Scientist: The target is peptide methionine sulfoxide reductase MsrA from Saccharophagus degradans: MSLFYAKPEKAKMPTEKTALKGRNVPIETAAEHFVSGMPLAPPYPSNMQQCVFGLGCFWGAERKFWQLPGVYVTAVGYSAGFTPNPTYEEVCSGSTGHNEVVLVVYNPSQVSFKKLLAVFWESHNPTQGMRQGNDLGTQYRSGVYVYSDEQAEQAEHSKQVVQAMLTEKGYGEITTEIIKAKEFYFAEAYHQQYLAKNPNGYCGLGGTGIVVPCD

The starting design is a 66-residue minibinder: MKQKTPEEMLKMVEDQAKEALERGLISRKEFEEMMEELRELMEISFHALYYRAFVYMEYFERLRNQ

In silico complex, binder last:
């Protein structure tokens, strides 16, 4: 049995009792963002805010955000599961409960959370449950992980608006989870800014064709 | 520059694995297991396929340089 990848029947969340043990030492990652040179790890400037998104393969997902004016730094990682300090291969096994996610640190005077939500909704199909396109697994689920009540309210409202648009286009119910952010675990350096380091690499993301209002 | 398709990526890794097998750097059993794993990933996740293919190509390069 390969521990590297989940079989199709394993696209199901583990429980806290069944999840892999992990470790108490953080996985090594890059010190600086490959594109901007900003430090990946906190502390971040006091005028910044942060949020975390899962929208499929985090290689393509991260690029969607670092391109936006007003985003201070991005990083890819794992969150919303159980296993502390997981490795990529552990996450791929389906036995950690973690999602592949992008941390987005942004200047709210330059880019709004509503704008980040618009990018999020426009960049993937949020109706696919435990998959995104050709990527099957719990690590590819759609998620918005919020750090304030205001972010939670904006995310929930945007979901209602987007659901109506998707229903009109013939899509099903949005499966995106919107919950308070949990611990963010940085992914290995190999994964950080993958598409900047590998411009012809696999992206894996495609939207549904909706245009989401953000003003 | 264009992105390799999953099929092109699988072919590239297969060619390198065949070379490694012919040179005796991996066993036939190892070759068959690697190829079966990659074919399964084609059906499960392209993200995982691209990552695993990279790992194998790095492995083959190290073997060639021993």

Where do they meet?

Colleague: All the structures and binding outcomes here come from computation, and none is measured. I'll abbreviate target residues and spell out the binder's. Binder helix 3 places histidine 47 in a pocket lined by Cys57, Phe58, Trp59, Tyr88, Glu100, Tyr140 and Tyr202. Helix 2 lies against Phe4 and Tyr5, and the binder's N-terminal loop reaches Asn200.

Scientist: Tyrosine 51, in helix 3, touches Phe4, Trp59, Tyr88, Tyr190 and His191. Is a candidate with tyrosine 51 to serine worse at binding than the start?

Colleague: Yes, it is predicted to be worse. Serine keeps Trp59 and Tyr88 and hydrogen-bonds to Tyr190, but loses Phe4 and His191. It is probably too small for this aromatic patch.

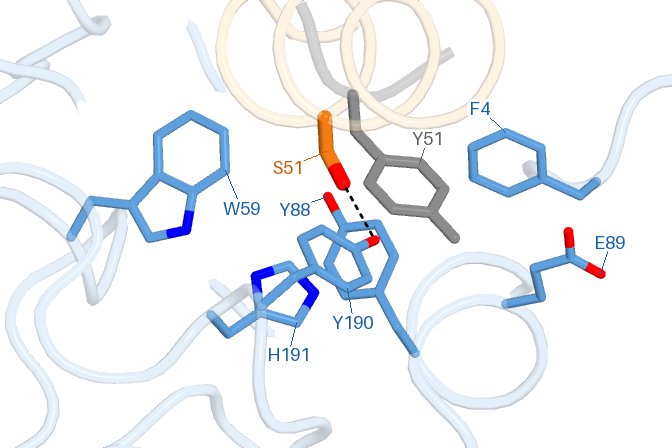
Tyrosine 51 to serine near Trp59 and Tyr190, with the old side chain gray, the new one orange and target residues blue. The close-ups each come from a single predicted structure, whose polar contacts are dashed; the discussion ignores those that don't recur across predictions.

Scientist: In what direction, if any, would tyrosine 51 to histidine move binding?

Colleague: Downward, in the prediction. Histidine retains the same neighbours except Phe4. Its smaller, more polar ring may cover the patch less well in this setting.

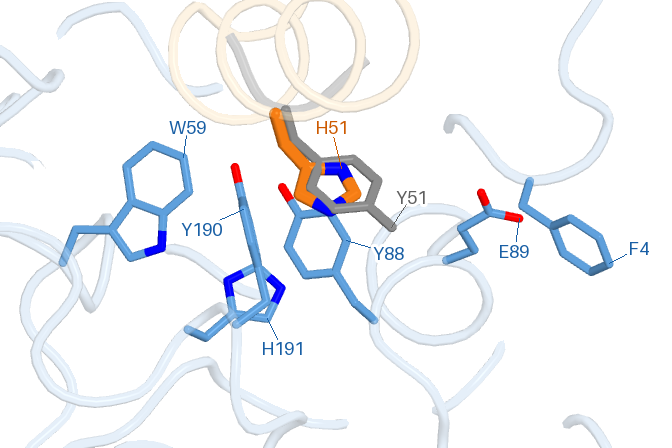
Tyrosine 51 to histidine among Phe4, Trp59 and Tyr88.

Scientist: Isoleucine 44 touches Tyr5, phenylalanine 46 meets Asn134 and Tyr202, and histidine 47 hydrogen-bonds to Glu100 and Tyr140. Rate isoleucine 44 to tyrosine, phenylalanine 46 to tyrosine and histidine 47 to glutamine together as positive, negative or null.

Colleague: Positive for predicted affinity, so this becomes the parent sequence, on which candidates are built and judged. Tyrosine 44 loses Tyr5 but keeps a backbone bond to Leu136, and tyrosine 46 packs as before. Glutamine keeps both pocket hydrogen bonds and adds one to Tyr88. Its amide, both donor and acceptor, plausibly suits the pocket, though the gain belongs to the trio.

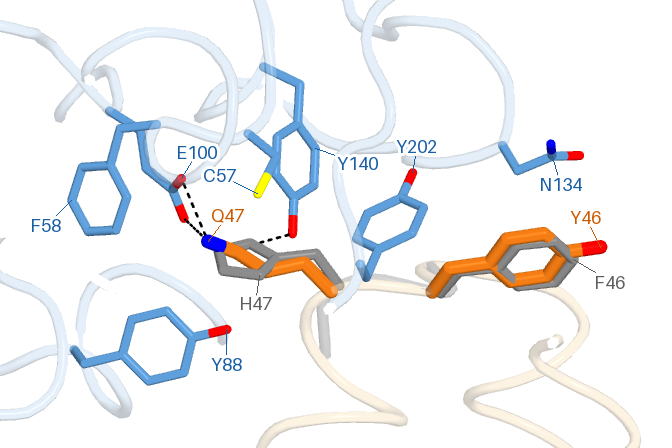
Histidine 47 to glutamine and phenylalanine 46 to tyrosine, with Tyr88, Glu100 and Asn134.

Scientist: Methionine 1 and the backbone of lysine 2 contact Asn200, while phenylalanine 54 rests on Tyr190. Can methionine 1 to glutamine, lysine 2 to arginine and phenylalanine 54 to histidine be regarded as beneficial?

Colleague: No, they are predicted to be inconsequential. Glutamine shifts to Pro199, while arginine and histidine preserve the old contacts, which may be why little changes.

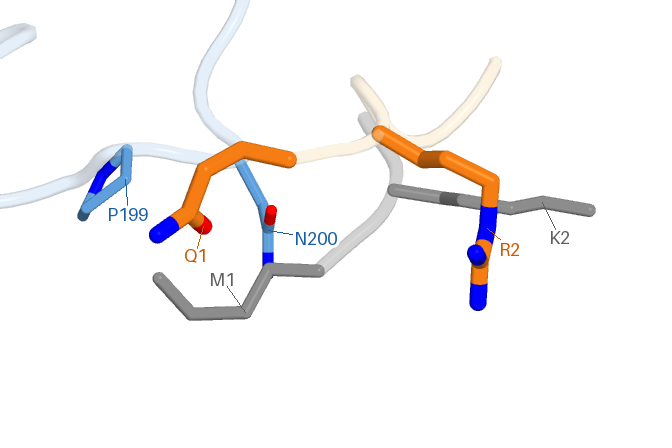
Methionine 1 to glutamine and lysine 2 to arginine beside Pro199 and Asn200.

Scientist: Any binding benefit from phenylalanine 54 to lysine, replacing the ring on Tyr190?

Colleague: No predicted benefit, and no harm. Lysine still lies against Tyr190 and hydrogen-bonds to Asn198, so a ring seems optional here.

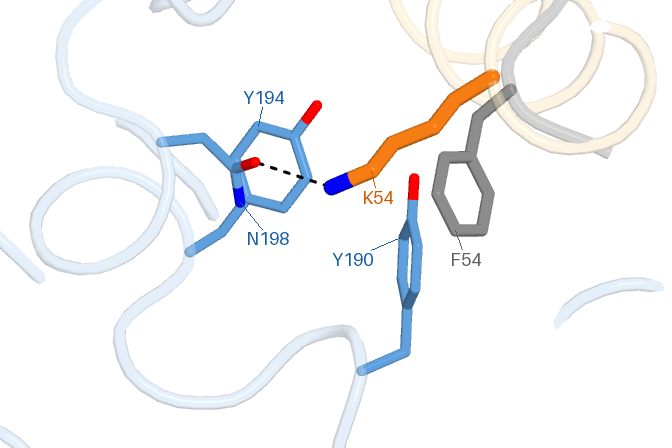
Phenylalanine 54 to lysine near Tyr190 and Asn198.

Scientist: Lysine 29 has no lasting target contact, and glutamine 47 occupies the pocket. Say what lysine 29 to glutamate, glutamine 47 to histidine and phenylalanine 54 to histidine do to the interaction.

Colleague: They loosen the modelled interaction. Position 29 stays out of contact and 54 keeps Tyr190. Histidine 47 gains Phe58 but gives up the Tyr88 hydrogen bond, a likely cost that this combination doesn't isolate.

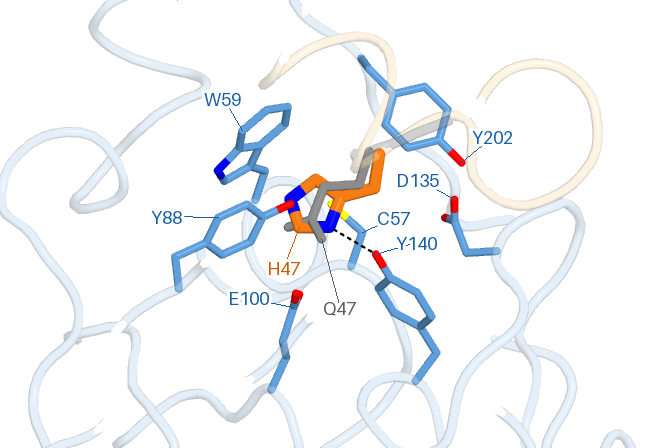
Glutamine 47 to histidine among Tyr88, Glu100 and Tyr140.

Scientist: Glutamine 47 bonds to Tyr88, Glu100 and Tyr140. Is glutamine 47 to aspartate worse at binding than the parent sequence?

Colleague: Yes, far worse by prediction. Aspartate still bonds to both tyrosines, but loses Trp59 and puts a negative charge beside Glu100. Repulsion probably replaces a hydrogen bond.

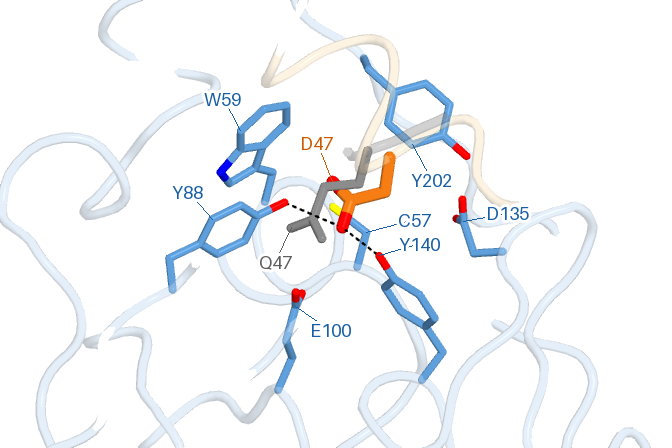
Glutamine 47 to aspartate near Trp59, Glu100 and Tyr140.

Scientist: Glutamate 37 grazes Ser2 and Phe4, and tyrosine 50 lies against Trp59 and Tyr202. Which way, if any, would glutamate 37 to valine, glutamine 47 to valine and tyrosine 50 to valine move binding?

Colleague: Downward, as computed. Valine 37 reaches Tyr5 and valine 50 keeps both neighbours, but valine 47 cannot make the three side-chain hydrogen bonds. That loss may matter, as may the reduced bulk at 50.

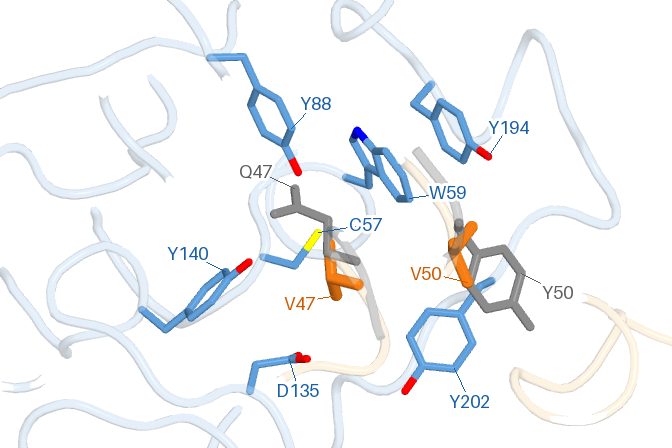
Glutamine 47 to valine and tyrosine 50 to valine, with Trp59, Tyr88 and Tyr202.

Scientist: Glutamine 3 touches Asn200 and bonds to the Gly201 backbone, while phenylalanine 31 has no regular target partner. How do you rate glutamine 3 to methionine, phenylalanine 31 to lysine and glutamine 47 to histidine?

Colleague: Slightly negative for predicted affinity. Methionine trades that bond for contact with Tyr202, and lysine finds no partner. Histidine again lacks the Tyr88 bond, which may contribute.

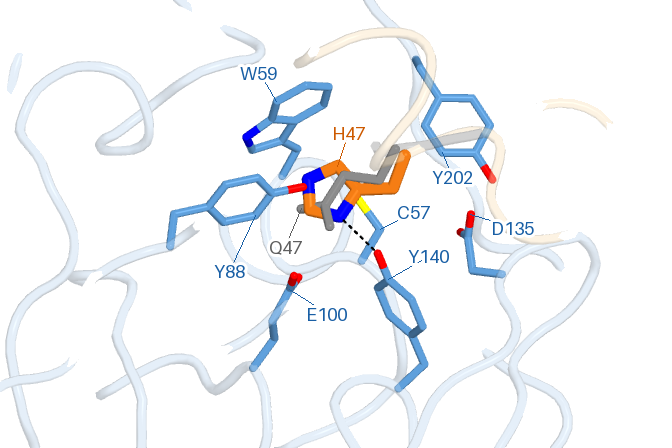
Glutamine 47 to histidine with Cys57, Tyr88 and Glu100.

Scientist: Tyrosine 44 bonds to Leu136, backbone to backbone. Can tyrosine 44 to histidine, glutamine 47 to aspartate and phenylalanine 54 to methionine be considered beneficial?

Colleague: No, they are predicted to be severely detrimental. The binder's placement is too uncertain to describe contacts. Aspartate is the main suspect, given its large penalty alone.

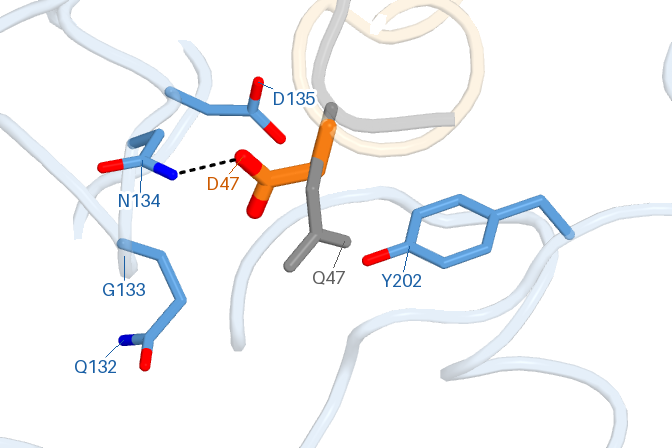
Glutamine 47 to aspartate, with the old binder laid onto the new pose, near Asn134, Asp135 and Tyr202.

Scientist: Arginine 52 touches Phe4 and forms a salt bridge with Glu89. Any benefit from tyrosine 44 to asparagine, arginine 52 to tyrosine and phenylalanine 54 to valine?

Colleague: Neither benefit nor harm is expected. Asparagine keeps the Leu136 backbone bond, tyrosine meets Phe4 and Glu89, and valine hardly reaches Tyr190. The salt bridge appears dispensable.

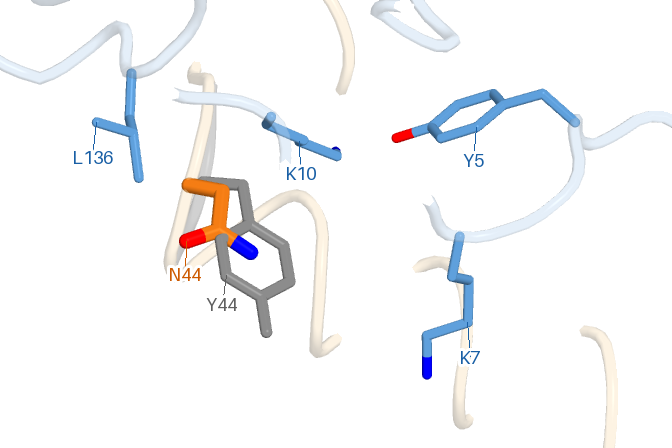
Tyrosine 44 to asparagine near Tyr5, Lys7 and Leu136.

Scientist: Alanine 48, in helix 3, sits against Phe4. Say what alanine 48 to arginine does.

Colleague: Nothing notable; the modelled interaction holds. Arginine leaves Phe4 for Leu3 and Cys92, bonding to the latter's backbone, while leucine 41 loses Phe4 and Tyr5. Gains and losses may cancel.

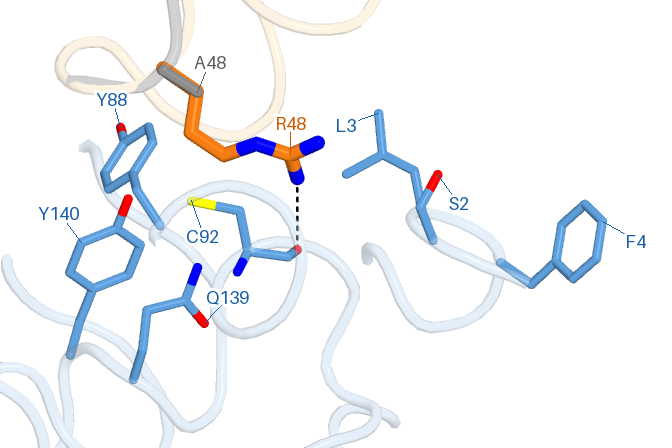
Alanine 48 to arginine with Leu3, Phe4 and Cys92.

Scientist: Back at the loop touching Asn200 and Gly201, is glutamine 3 to serine worse at binding?

Colleague: No, it is predicted to be slightly better, and becomes the parent sequence. Serine keeps only Asn200, so its own contacts don't explain the gain. Elsewhere, glutamate 40 picks up a salt bridge with Lys7.

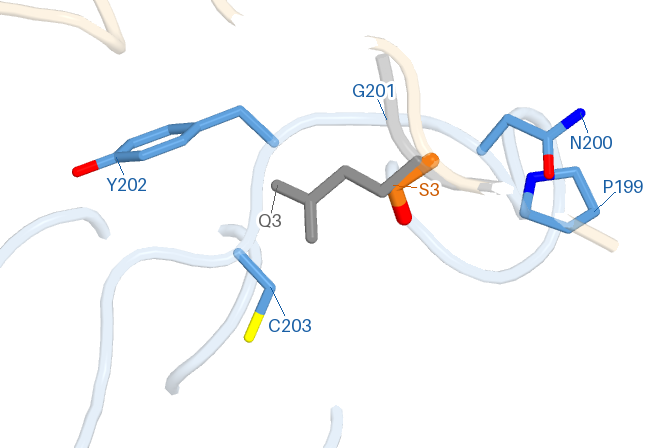
Glutamine 3 to serine beside Asn200 and Gly201.

Scientist: Methionine 34 brushes the target's Met1, and arginine 52 still pairs with Glu89. In what direction would methionine 34 to glutamine, arginine 52 to methionine and phenylalanine 54 to histidine move binding?

Colleague: No direction; predicted binding stays put. Positions 34 and 54 keep their neighbours, and methionine 52 touches Ser2 and Phe4. Again, position 52 seems not to need a charge.

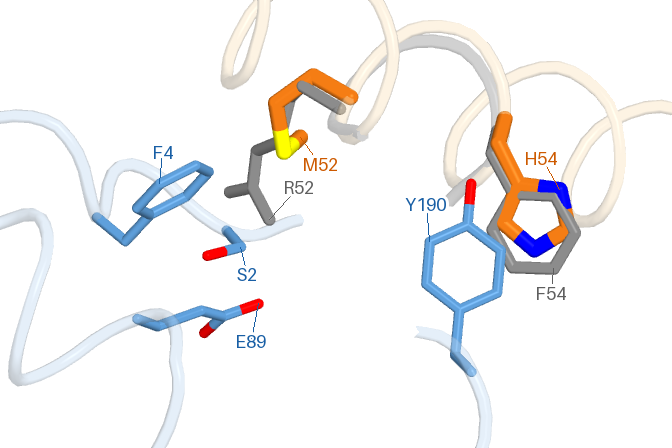
Arginine 52 to methionine and phenylalanine 54 to histidine, with Phe4, Glu89 and Tyr190.

Scientist: Leucine 41 and alanine 48 both contact Phe4 and Tyr5 now, with glutamate 37 at the fringe. Rate glutamate 37 to methionine, leucine 41 to aspartate and alanine 48 to phenylalanine.

Colleague: Null, most likely, for computed affinity. Positions 37 and 41 disengage, while phenylalanine settles against Tyr88 and Cys92. Either it compensates or the lost contacts matter little.

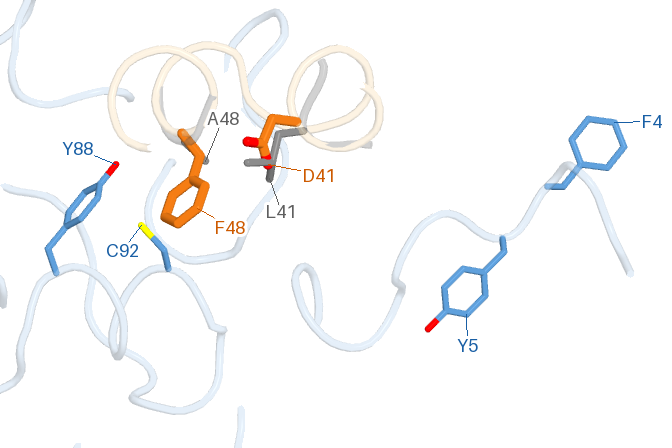
Alanine 48 to phenylalanine and leucine 41 to aspartate, with Phe4, Tyr5, Tyr88 and Cys92.

Scientist: Lysine 2 now only skims Asn200. Can lysine 2 to arginine be regarded as beneficial?

Colleague: No, it is inconsequential in the prediction. Arginine offers the same charge and the same faint contact.

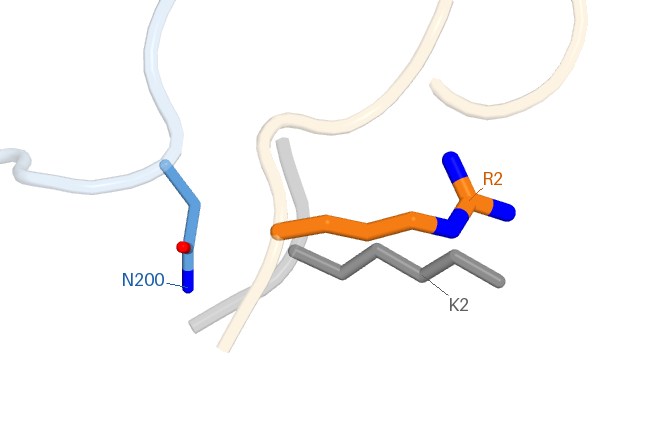
Lysine 2 to arginine near Asn200.

Scientist: Methionine 1 and serine 3 touch Asn200, and lysine 4 shares a backbone hydrogen bond with it. Any benefit from methionine 1 to glutamine, serine 3 to glutamine and lysine 4 to isoleucine?

Colleague: Yes, a slight predicted benefit, making this the parent sequence. Glutamine 1 bonds to Asn200 through its backbone, and glutamine 3 makes only glancing contacts. Isoleucine keeps the backbone bond and adds packing against Asn200. Together they may seat the loop more snugly.

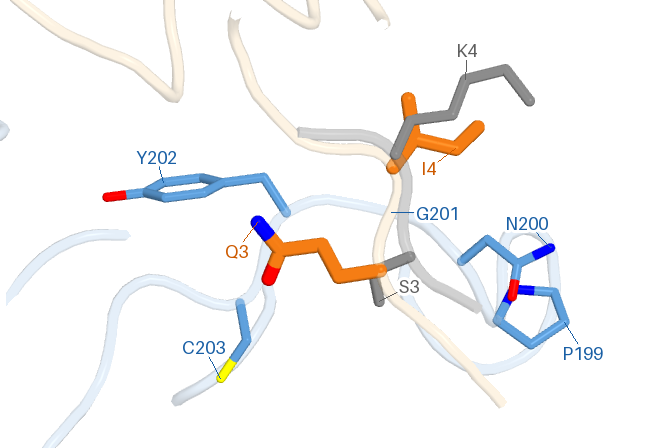
Serine 3 to glutamine and lysine 4 to isoleucine beside Asn200 and Gly201.

Scientist: Tyrosine 44 now touches Pro8, tyrosine 46 meets Asn134 and Tyr202, and tyrosine 51 fills the aromatic patch. Say what tyrosine 44 to isoleucine, tyrosine 46 to histidine and tyrosine 51 to histidine do.

Colleague: Nothing notable; predicted binding holds. Isoleucine loses Pro8, and histidine 51 loses Phe4 and His191. Histidine 46 keeps its neighbours and adds a backbone bond to Asn134. That might offset the penalty histidine 51 carries alone, but the parent sequence differs too.

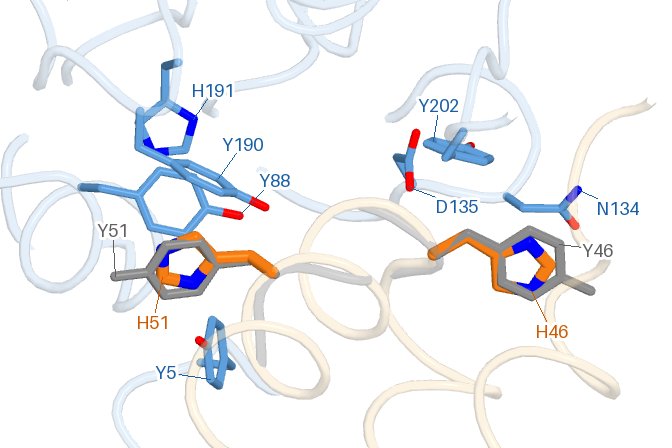
Tyrosine 51 to histidine and tyrosine 46 to histidine, with Asn134, Tyr190 and Tyr202.

Scientist: Glutamine 47 still bonds to Tyr88, Glu100 and Tyr140. Is glutamine 47 to asparagine worse at binding?

Colleague: Yes, slightly worse, as modelled. Asparagine bonds to both tyrosines but loses Glu100 and Trp59, probably because it is one carbon shorter. The similarly sized aspartate fares far worse, suggesting that charge costs more than lost reach.

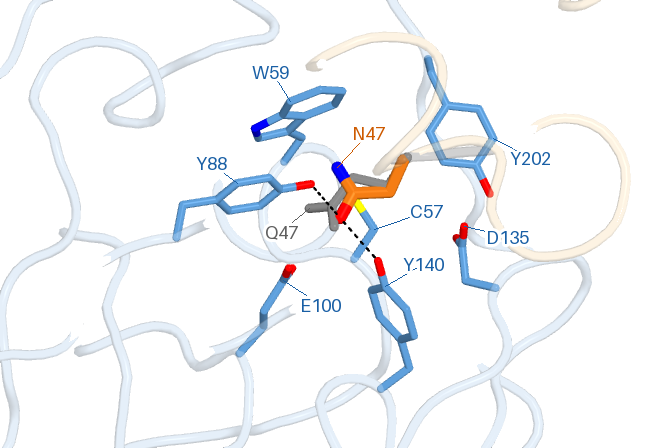
Glutamine 47 to asparagine among Trp59, Tyr88, Glu100 and Tyr140.

Scientist: Which candidate is best overall?

Colleague: The current parent sequence, predicted to bind far better than the start. It carries methionine 1 to glutamine, lysine 4 to isoleucine, isoleucine 44 to tyrosine, phenylalanine 46 to tyrosine and histidine 47 to glutamine: QKQITPEEMLKMVEDQAKEALERGLISRKEFEEMMEELRELMEYSYQALYYRAFVYMEYFERLRNQ

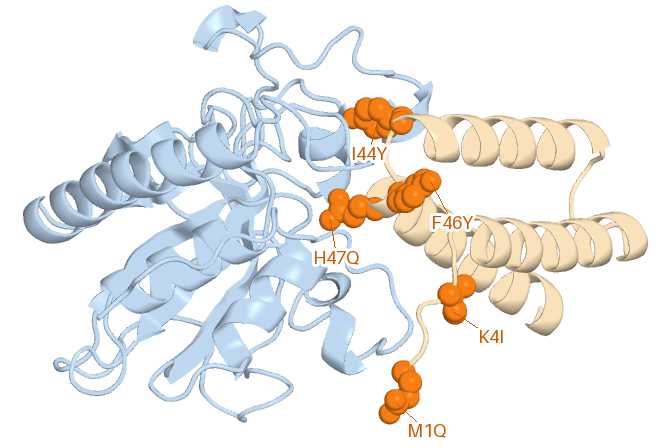
The final complex, target pale blue and binder pale orange, with side chains that differ from the start as orange spheres.

Scientist: So what does this target want from a binder?

Colleague: Above all, the predictions favor glutamine at 47, a neutral amide long enough to bond with Tyr88, Glu100 and Tyr140. Avoid aspartate there; candidates with asparagine, histidine or valine also fall behind, by less.

Around that pocket, they favor tyrosine at 51 against the aromatic patch, although histidine is tolerated in one combination. The best candidate also has rings at 46 and 50 against Tyr202, and serine 45 bonding to Asp135 and Tyr140, but their individual contributions are untested.

Position 44 seems to work mainly through its backbone, and 48, 52 and 54 accept varied side chains. The N-terminal loop offers small predicted gains near Asn200, where the favored version combines backbone hydrogen bonds with packing from isoleucine 4.